Antibody Fv design against a multi-ubiquitin domain-containing protein

The target was a multi-ubiquitin domain-containing protein from Domibacillus epiphyticus.

Target sequence: MITLTKNKDLNLTVVNIEEHSKEGKPVPKHNVNYKFRVDKIMVVSETRFLTGRNILIKAGLVPPDNYRLDMKLKGGSTRKIELDEEVDFATPGLERFLTLPLDQTEGTCNGTIA

Starting Fv, numbered sequentially along each chain: VH: EVQLVESGGGLIQPGGSLRLSCAASGFTYGNDWRSWVRQAPGKGLEWVSVITYGDEIYYADSVKGRFTISRDNSKNTLYLQMSSLRAEDTAVYYCARNWRDIILYWGQGTMVTVSS VL: DIQMTQSPFTLSASVGDRVTITCRASQSIDEDLNWYQQKPGKAPKLLIYAAVLLASGVPSRFSGSESGTDFTLTISSLQPEDFATYYCQQDESYPHTFGQGTKVEIK

Structure prediction before any mutation:
């Protein structure tokens, strides 16, 4: 269909979701790309929804099962994102994502090796 | 379990050189950064240096030009080459393993004493 | 360089007390603030990252908060193992400066 080819010639608006949330502006639900931070890395999603797993993958964190993901909302509250949970980038107040490694204590090097 | 073991500390005269080593075990992160932090006796923590996954290197102004951070990933070992040592460099030196900018694990430290 | 000013420098408290330690940045550091605990003769240990998130294995009696350039570490009910020195550290820009530390002592 030629519509997709024609739209390829147009610049899609990139919305920085953190800037919008801090300014109290709603994030558009359609026809934009979504830019957001994971830790200090800027990531762009072409879709409004991603799972926690896919957020981690887009941030270069593979395998995603090794990482904890949290979202931070305007006002300072945080919420853990499960790997199979879908995140809506148009969520009011969504600011950024934060990660930490889950398992760094596999004991083969810490004296648990027989 | 992540372990970091520093070595190479000791007594050295001002102007001398010393190389610290930090052997690491128990981790396999994809974005592994490493750093050094020091603590003078009875004093607070002072950030010294970091080497990123991509081998970008940063130093505190107090050590720039005198200290060199490096690593050997095949030996899982971090180094701090110290030269032109001064009395104010006297401290316990901690090696650290970072999750990016966050210091996630600390070694137990090695003491460097610089005095005449 | 970003200066991190901790207060108080020393705090005397009893088991069961609510303890609050503050840290002020000399300029905006976003949420890029970590808290560490250090016991005498030991290495520091990460408690809180990103101003508010508890590191793995840290008891829920620890919490962090932020307002502008003011950051707070709270221990809701002090335990015997919590007598230590606490440091904040910004990681927004190099050098990643520490606060001077707050020693929490038994009353």
């Amino acid at each position: 269909m030629i519509t997709l080819t024609k739209n390829k010639d147009l610049n899609l608006t990139v919305v920085n979701i953190e800037e919008h949330s801090k300014e109290g502006k709603p994030v558009p639900k359609h026809n934009v790309n979504y830019k957001f931070r994971v830790d200090k890395i800027m990531v762009v999603s072409e879709t409004r929804f991603l799972t926690g797993r896919n957020i981690l993958i887009k941030a270069g964190l593979v395998p995603p099962d090794n990482y904890r993901l949290d979202m931070k909302l305007k006002g300072g509250s945080t919420r853990k994102i499960e790997l199979d949970e879908e995140v809506d980038f148009a969520t009011p107040g969504l600011e950024r994502f934060l990660t930490l490694p889950l398992d760094q204590t596999e004991g083969t090097c810490n004296g648990t090796i027989a | 379990e992540v372990q970091l073991v520093e070595s190479g500390g000791g007594l050295i005269q001002p102007g001398g050189s010393l190389r610290l080593s930090c052997a690491a075990s128990g981790f396999t992160y994809g974005n592994d950064w490493r750093s050094w932090v020091r603590q003078a006796p009875g004093k607070g923590l002072e950030w010294v240096s970091v080497i990123t996954y991509g081998d970008e290197i940063y130093y505190a102004d107090s050590v720039k030009g005198r200290f060199t951070i490096s690593r050997d990933n095949s030996k899982n070992t971090l180094y701090l080459q110290m030269s032109s040592l001064r009395a104010e460099d006297t401290a316990v030196y901690y090696c650290a393993r970072n999750w990016r900018d966050i210091i996630l694990y600390w070694g137990q430290g090695t003491m460097v004493t610089v005095s005449s | 360089d970003i200066q991190m000013t901790q207060s108080p420098f020393t705090l005397s408290a009893s088991v069961g007390d609510r303890v609050t330690i503050t840290c002020r940045a000399s300029q905006s550091i976003d949420e890029d603030l970590n808290w560490y605990q250090q016991k005498p003769g030991k290495a520091p240990k990460l408690l809180i990252y990103a101003a508010v998130l508890l590191a793995s294995g840290v008891p829920s009696r620890f919490s962090g908060s932020e307002s502008g350039t003011d950051f707070t570490l709270t221990i809701s009910s002090l335990q015997p193992e919590d007598f230590a020195t606490y440091y904040c550290q910004q990681d927004e820009s190099y050098p990643h400066t520490f606060g001077q530390g707050t020693k929490v002592e038994i009353k």

Every structure and binding outcome here was computed, and none was measured.

Step 1. The light L53M variant showed better predicted binding than the starting design. In CDR-L2, the methionine lay against target D70, T78 and L98, just as the leucine had, but the pose shifted. Light V52 came to rest on target K72, and light E31 took over the salt bridge to target K22 from light D30. Light D30 also moved clear of the like-charged target E18, while heavy D101 stopped packing on target K40. The flexible, unbranched methionine may have allowed a more comfortable seating. This variant became the current lead.

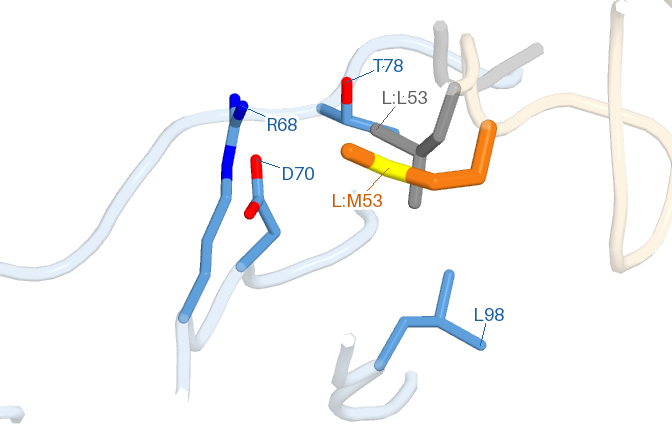
Light L53M with target R68, D70, T78 and L98; in the close-ups the old side chain is gray, the new one orange and the target's residues blue. Each close-up shows one of several predicted models, with close polar atoms joined by dashes; a bond that most other predictions lack is treated as absent in the text.

Step 2. If tested, light D32G would be expected to fall behind the current lead. The CDR-L1 aspartate had formed a salt bridge with target K40, whereas glycine made no lasting contact. The bridge from light E31 to target K22 went too. Removing a carboxylate from beside the lysine was the likely cost, and D32 stayed.

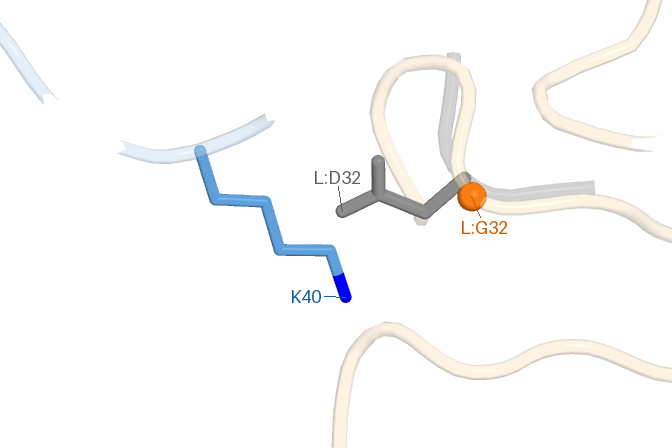
Light D32G with target K40.

Step 3. Computed against the current lead, heavy L104V/light D32F was far worse for binding. Heavy L104 in CDR-H3 had packed against target P101, and light D32 had paired with target K40. The variant could not be placed on the target with confidence, so there were no new contacts to interpret. A shortened hydrophobic side chain and a bulky ring in place of a charge could each have done harm, and neither was kept.

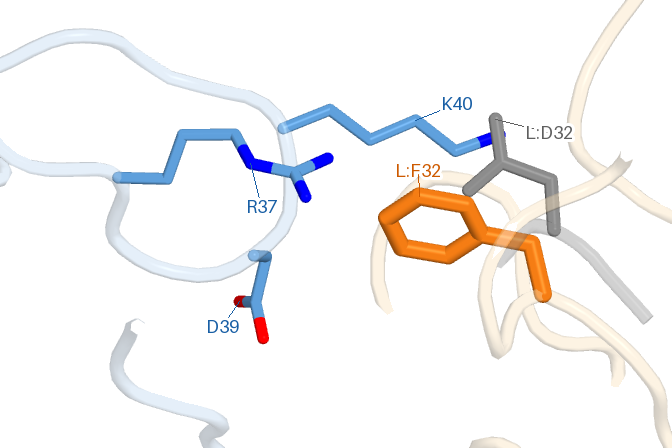
Light D32F with target R37, D39 and K40.

Step 4. For the heavy G30A variant, predicted affinity rose relative to the current lead. The CDR-H1 glycine had only grazed target Y67; with alanine there, the backbone made a hydrogen bond to it. Heavy W99 also settled against target T99. Alanine restricts the backbone more than glycine does, so it probably steadied the loop in a useful shape. The replacement was carried forward.

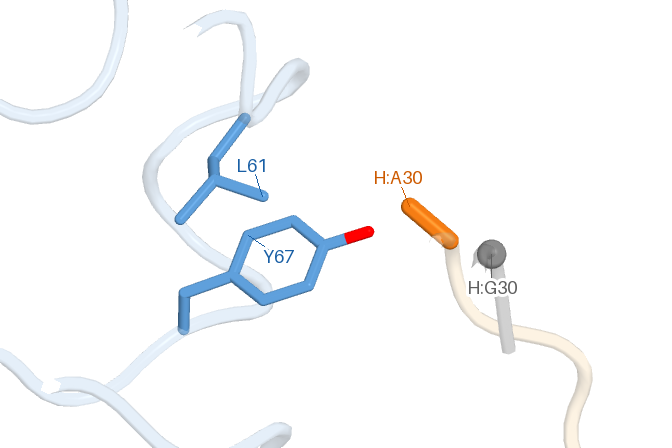
Heavy G30A with target L61 and Y67.

Step 5. The heavy Y29F variant showed poorer predicted binding. The CDR-H1 tyrosine had packed against target P101, which the phenylalanine scarcely reached. The hydrogen bond from heavy A30 to target Y67 and the packing of heavy W99 on target T99 both disappeared. Only a hydroxyl had been removed, which suggested that it helped position the loop. Y29 was retained.

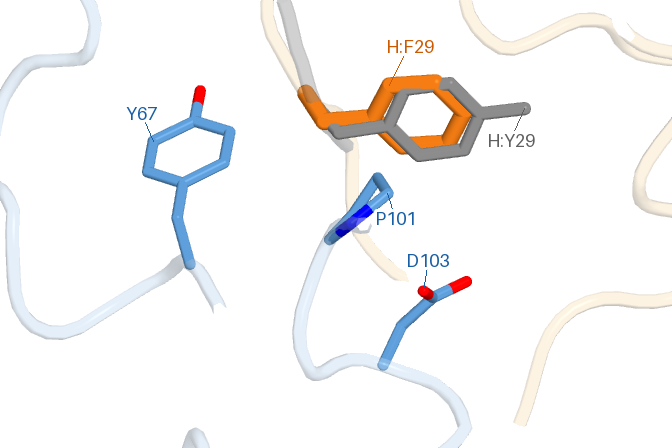
Heavy Y29F with target Y67, P101 and D103.

Step 6. Heavy Y29F/A30V would be expected to trail the current lead in a test. This time F29 did pack on target P101, but V30 made no stable contact and the backbone bond to target Y67 was again missing. Heavy W99 lost both its packing on target T99 and its hydrogen bond to that residue's backbone. The losses shared by the two F29 variants thus lay at target Y67 and T99, a likelier explanation than the proline contact. Valine's own effect could not be separated, and the pair was dropped.

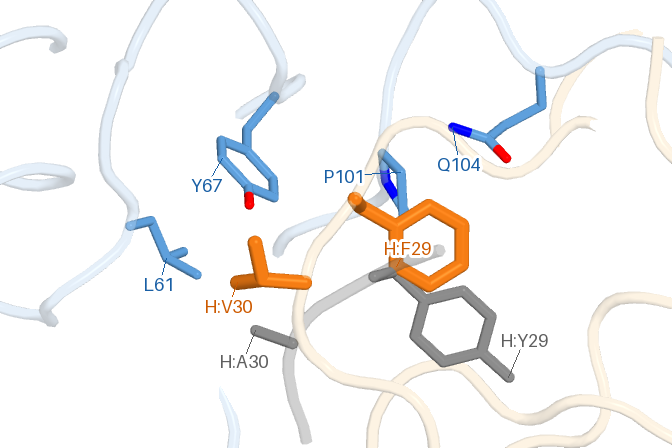
Heavy Y29F/A30V with target L61, Y67, P101 and Q104.

Step 7. Computed binding for heavy F27Y/light E92W was about level with the current lead. Heavy F27 in CDR-H1 had lain against target P101, D103 and Q104. Tyrosine kept the Q104 contact and exchanged the others for a hydrogen bond to the backbone of target L102, possibly an even trade. In CDR-L3, light E92 had only brushed target K40, and tryptophan found no steady partner. The lead was unchanged.

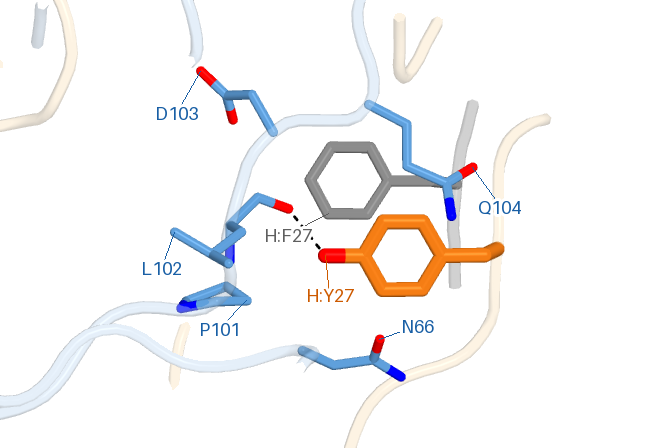
Heavy F27Y with target N66, P101, L102, D103 and Q104.

Step 8. With heavy R100I, predicted affinity stayed roughly level. The CDR-H3 arginine had both packed against target D39 and formed a salt bridge with it; isoleucine kept only the packing. The pose shifted, bringing light D30 near target E18 and taking light Y49 off target L98. Although the replacement was not adopted, it suggested that this salt bridge contributed little, as often happens when ion pairing barely repays the cost of shedding water.

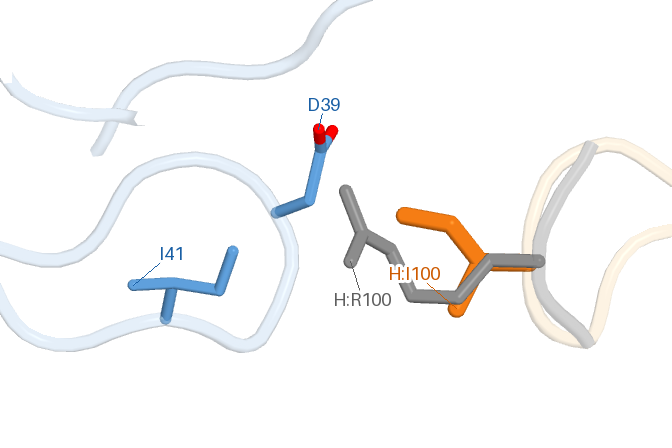
Heavy R100I with target D39 and I41.

Step 9. The heavy F27I/L104V variant showed weaker modelled binding. I27 held on to target Q104 but not P101 or D103, and V104 left target P101 and only skimmed L100. In the shifted pose, light L54 and S56 gained hydrogen bonds to target R68, while the heavy R100 bridge to target D39 and the light Y49 contact with target L98 were lost. Both smaller side chains had withdrawn from the proline, a plausible cause, though the blame could not be divided. Neither was kept.

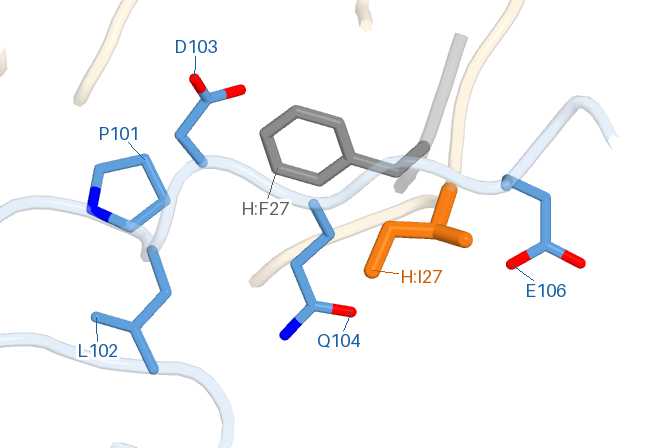
Heavy F27I with target P101, L102, D103, Q104 and E106.

Step 10. Put to a test, light D91Q should come out behind the current lead, according to the prediction. The CDR-L3 aspartate had held target K40 through a backbone hydrogen bond and a salt bridge. Glutamine preserved the hydrogen bond but could not supply the charge. With no other contact changing, this pointed fairly cleanly to the value of the carboxylate, and D91 stayed.

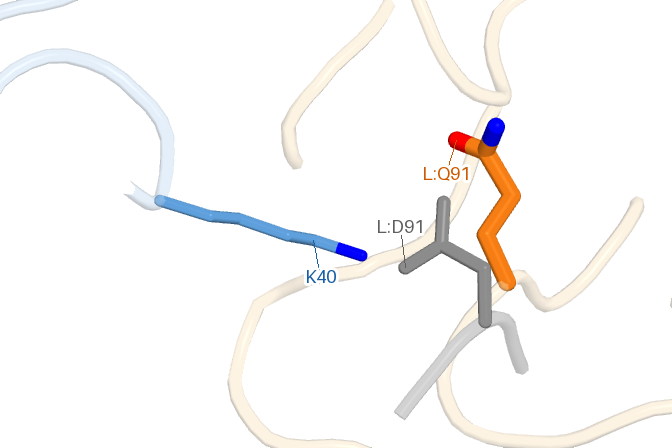
Light D91Q with target K40.

Step 11. Computed against the current lead, heavy N31Y/R100M improved binding. In CDR-H1, N31 had hardly reached target L61, whereas tyrosine packed against both I41 and L61. Methionine gave up the salt bridge to target D39, kept the packing there and extended to target I41. The two replacements thus converged on one hydrophobic patch, and covering it probably explained the gain, though neither was tried alone. The pair entered the lead.

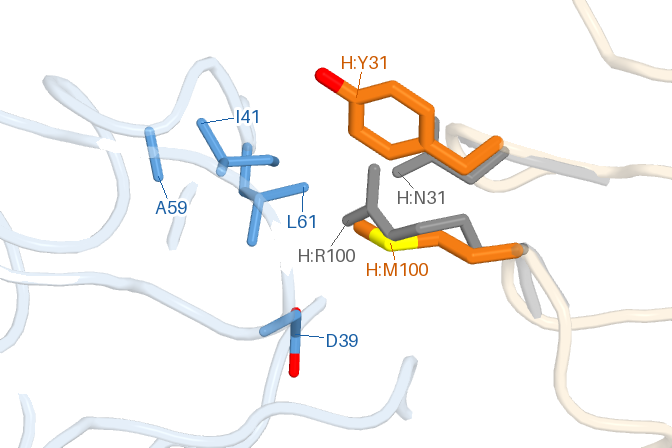
Heavy N31Y/R100M with target D39, I41, A59 and L61.

Step 12. For heavy W99F/light V52I, predicted affinity went up. Phenylalanine in CDR-H3 retained the tryptophan's packing against target L61, Y67, T99, L100 and P101, but lost its hydrogen bonds to T99. In CDR-L2, isoleucine added target T78 to the valine's contact with K72. As the pose shifted, heavy Y31 gained a hydrogen bond to the backbone of target A59, and heavy L104 reached target L100. Heavy F27 left target P101 and L102, and light E31 lost its bridge to target K22. The new fit apparently outweighed these losses, and both replacements were kept, with their separate shares unknown.

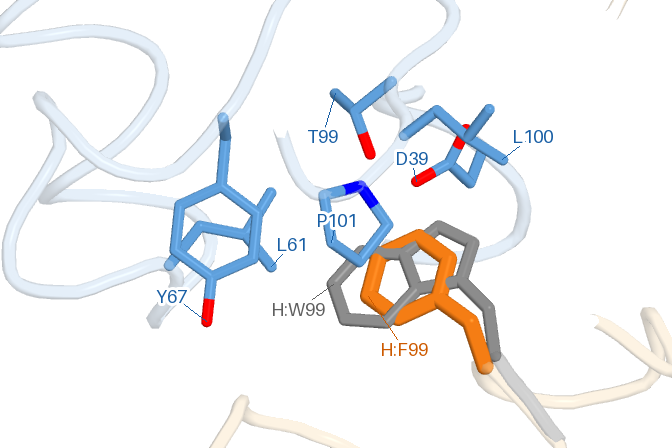
Heavy W99F, with the old binder laid onto the new pose, beside target D39, L61, Y67, T99, L100 and P101.

Step 13. The light A55F variant showed essentially unchanged predicted binding. The CDR-L2 alanine had been at the edge of target L100, and phenylalanine packed against it. However, heavy L104 lost that same leucine, light A50 lost target L98, and heavy F27 moved from target Q104 to P101 and L102. The added bulk seemed merely to redistribute the packing, and the lead stood.

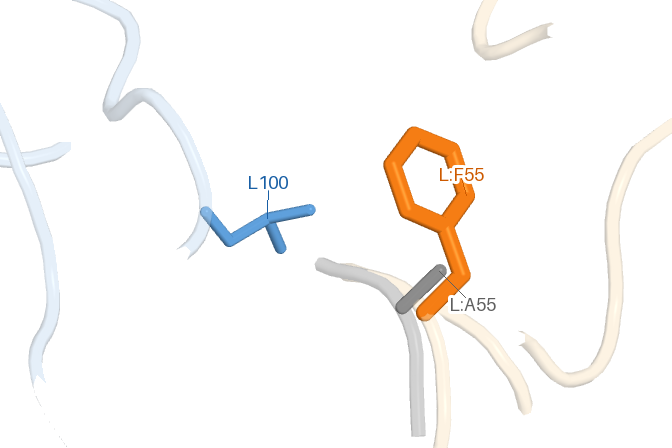
Light A55F with target L100.

Step 14. If tested, light D32V would be expected to bind less well than the current lead. Valine still packed against target K40, as the aspartate had, but the salt bridge was gone. Taken with the glycine variant, this suggested that filling the space was not enough and that the lysine needed a negative partner here. D32 was retained.

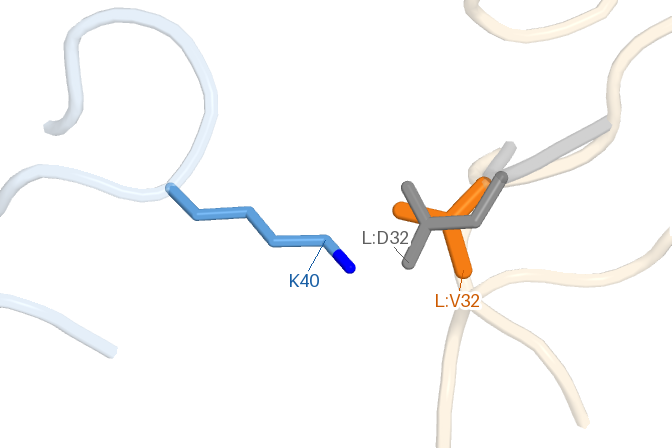
Light D32V with target K40.

Step 15. The computed outcome for heavy Y31L/light E31W was a drop in binding. Heavy L31 made only glancing contact with target I41 and L61 and lost the hydrogen bond to target A59. In CDR-L1, tryptophan spread over target K72, G76, T78 and L98 and removed a like-charge approach to target E95, but gave up the glutamate's salt bridges to K72 and R96. Light D30 picked up target R96, while light I52 lost target K72. Either replacement could have been responsible, and both were discarded.

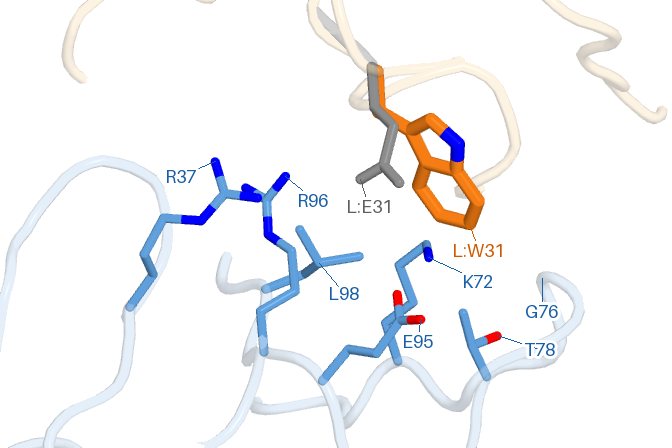
Light E31W with target R37, K72, G76, T78, E95, R96 and L98.

Step 16. For heavy Y53T, predicted affinity held about steady. Neither tyrosine nor threonine at this CDR-H2 position made consistent contact with the target, which probably explained the indifference. The lead remained as it was.

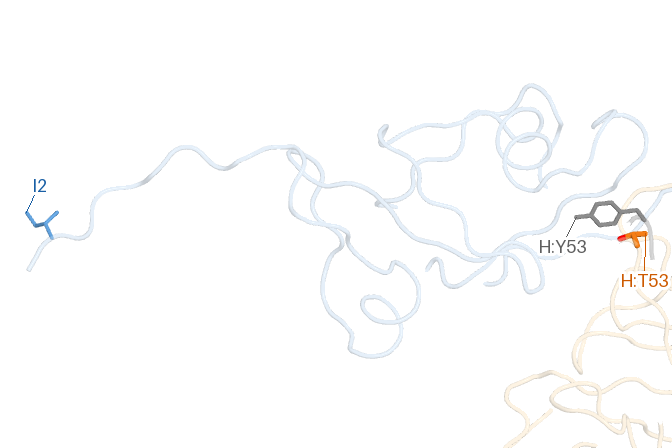
Heavy Y53T with target I2.

Step 17. The heavy Y53H/light S56G variant showed about the same modelled binding as the current lead. Histidine, like tyrosine, had no steady partner on the target. In CDR-L2, light S56 had just brushed target L100 and P101, and glycine brushed only L100. Both positions seemed peripheral, and neither replacement was adopted.

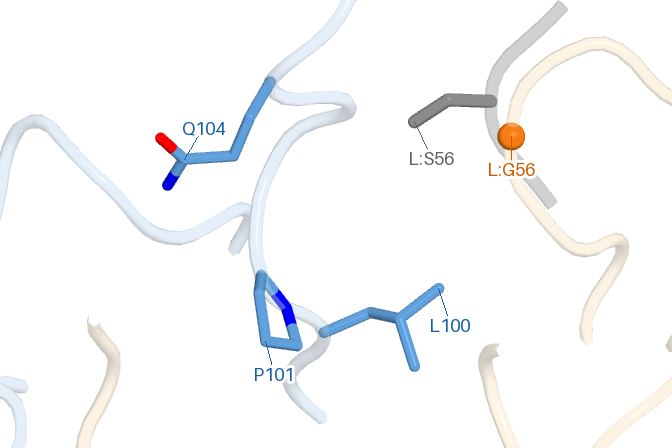
Light S56G with target L100, P101 and Q104.

The best design overall came from step 12 and carried heavy G30A/N31Y/W99F/R100M and light V52I/L53M. Its interface was modelled with confidence, and it was predicted to bind far better than the starting Fv.

Final sequence: VH: EVQLVESGGGLIQPGGSLRLSCAASGFTYAYDWRSWVRQAPGKGLEWVSVITYGDEIYYADSVKGRFTISRDNSKNTLYLQMSSLRAEDTAVYYCARNFMDIILYWGQGTMVTVSS VL: DIQMTQSPFTLSASVGDRVTITCRASQSIDEDLNWYQQKPGKAPKLLIYAAIMLASGVPSRFSGSESGTDFTLTISSLQPEDFATYYCQQDESYPHTFGQGTKVEIK

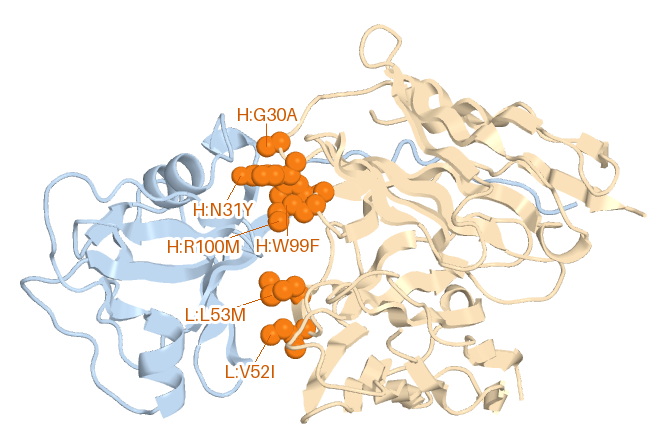
The whole final complex, with the target pale blue, the binder pale orange and the side chains that differ from the start as orange spheres.

For this target, the predictions favored acidic side chains around target K40. Light D32 and D91 each lost ground when made neutral, and heavy D101 supplied another salt bridge to the same lysine. Light D30 and E31 paired with target R37, K72 and R96, though their value was never isolated. A positive partner for target D39 appeared dispensable.

Elsewhere the predictions favored well-fitted nonpolar and aromatic side chains. Heavy Y31 and M100 covered the patch around target I41 and L61, heavy F99 spanned target L61, Y67 and T99 to P101, and heavy L104 rested on target L100 and P101. Light I52 and M53 together covered target D70, K72, T78 and L98. In CDR-H1, tyrosine at heavy 29 and alanine at heavy 30 went with a backbone hydrogen bond to target Y67.

The changes to avoid, on these predictions, were removing the charges at light 32 and 91 or the hydroxyl at heavy 29. Smaller side chains at heavy 27, 31 and 104 were also suspect, although they appeared only in paired replacements. Extra bulk at light 55 and the changes tried at heavy 53, light 56 and light 92 brought no predicted gain.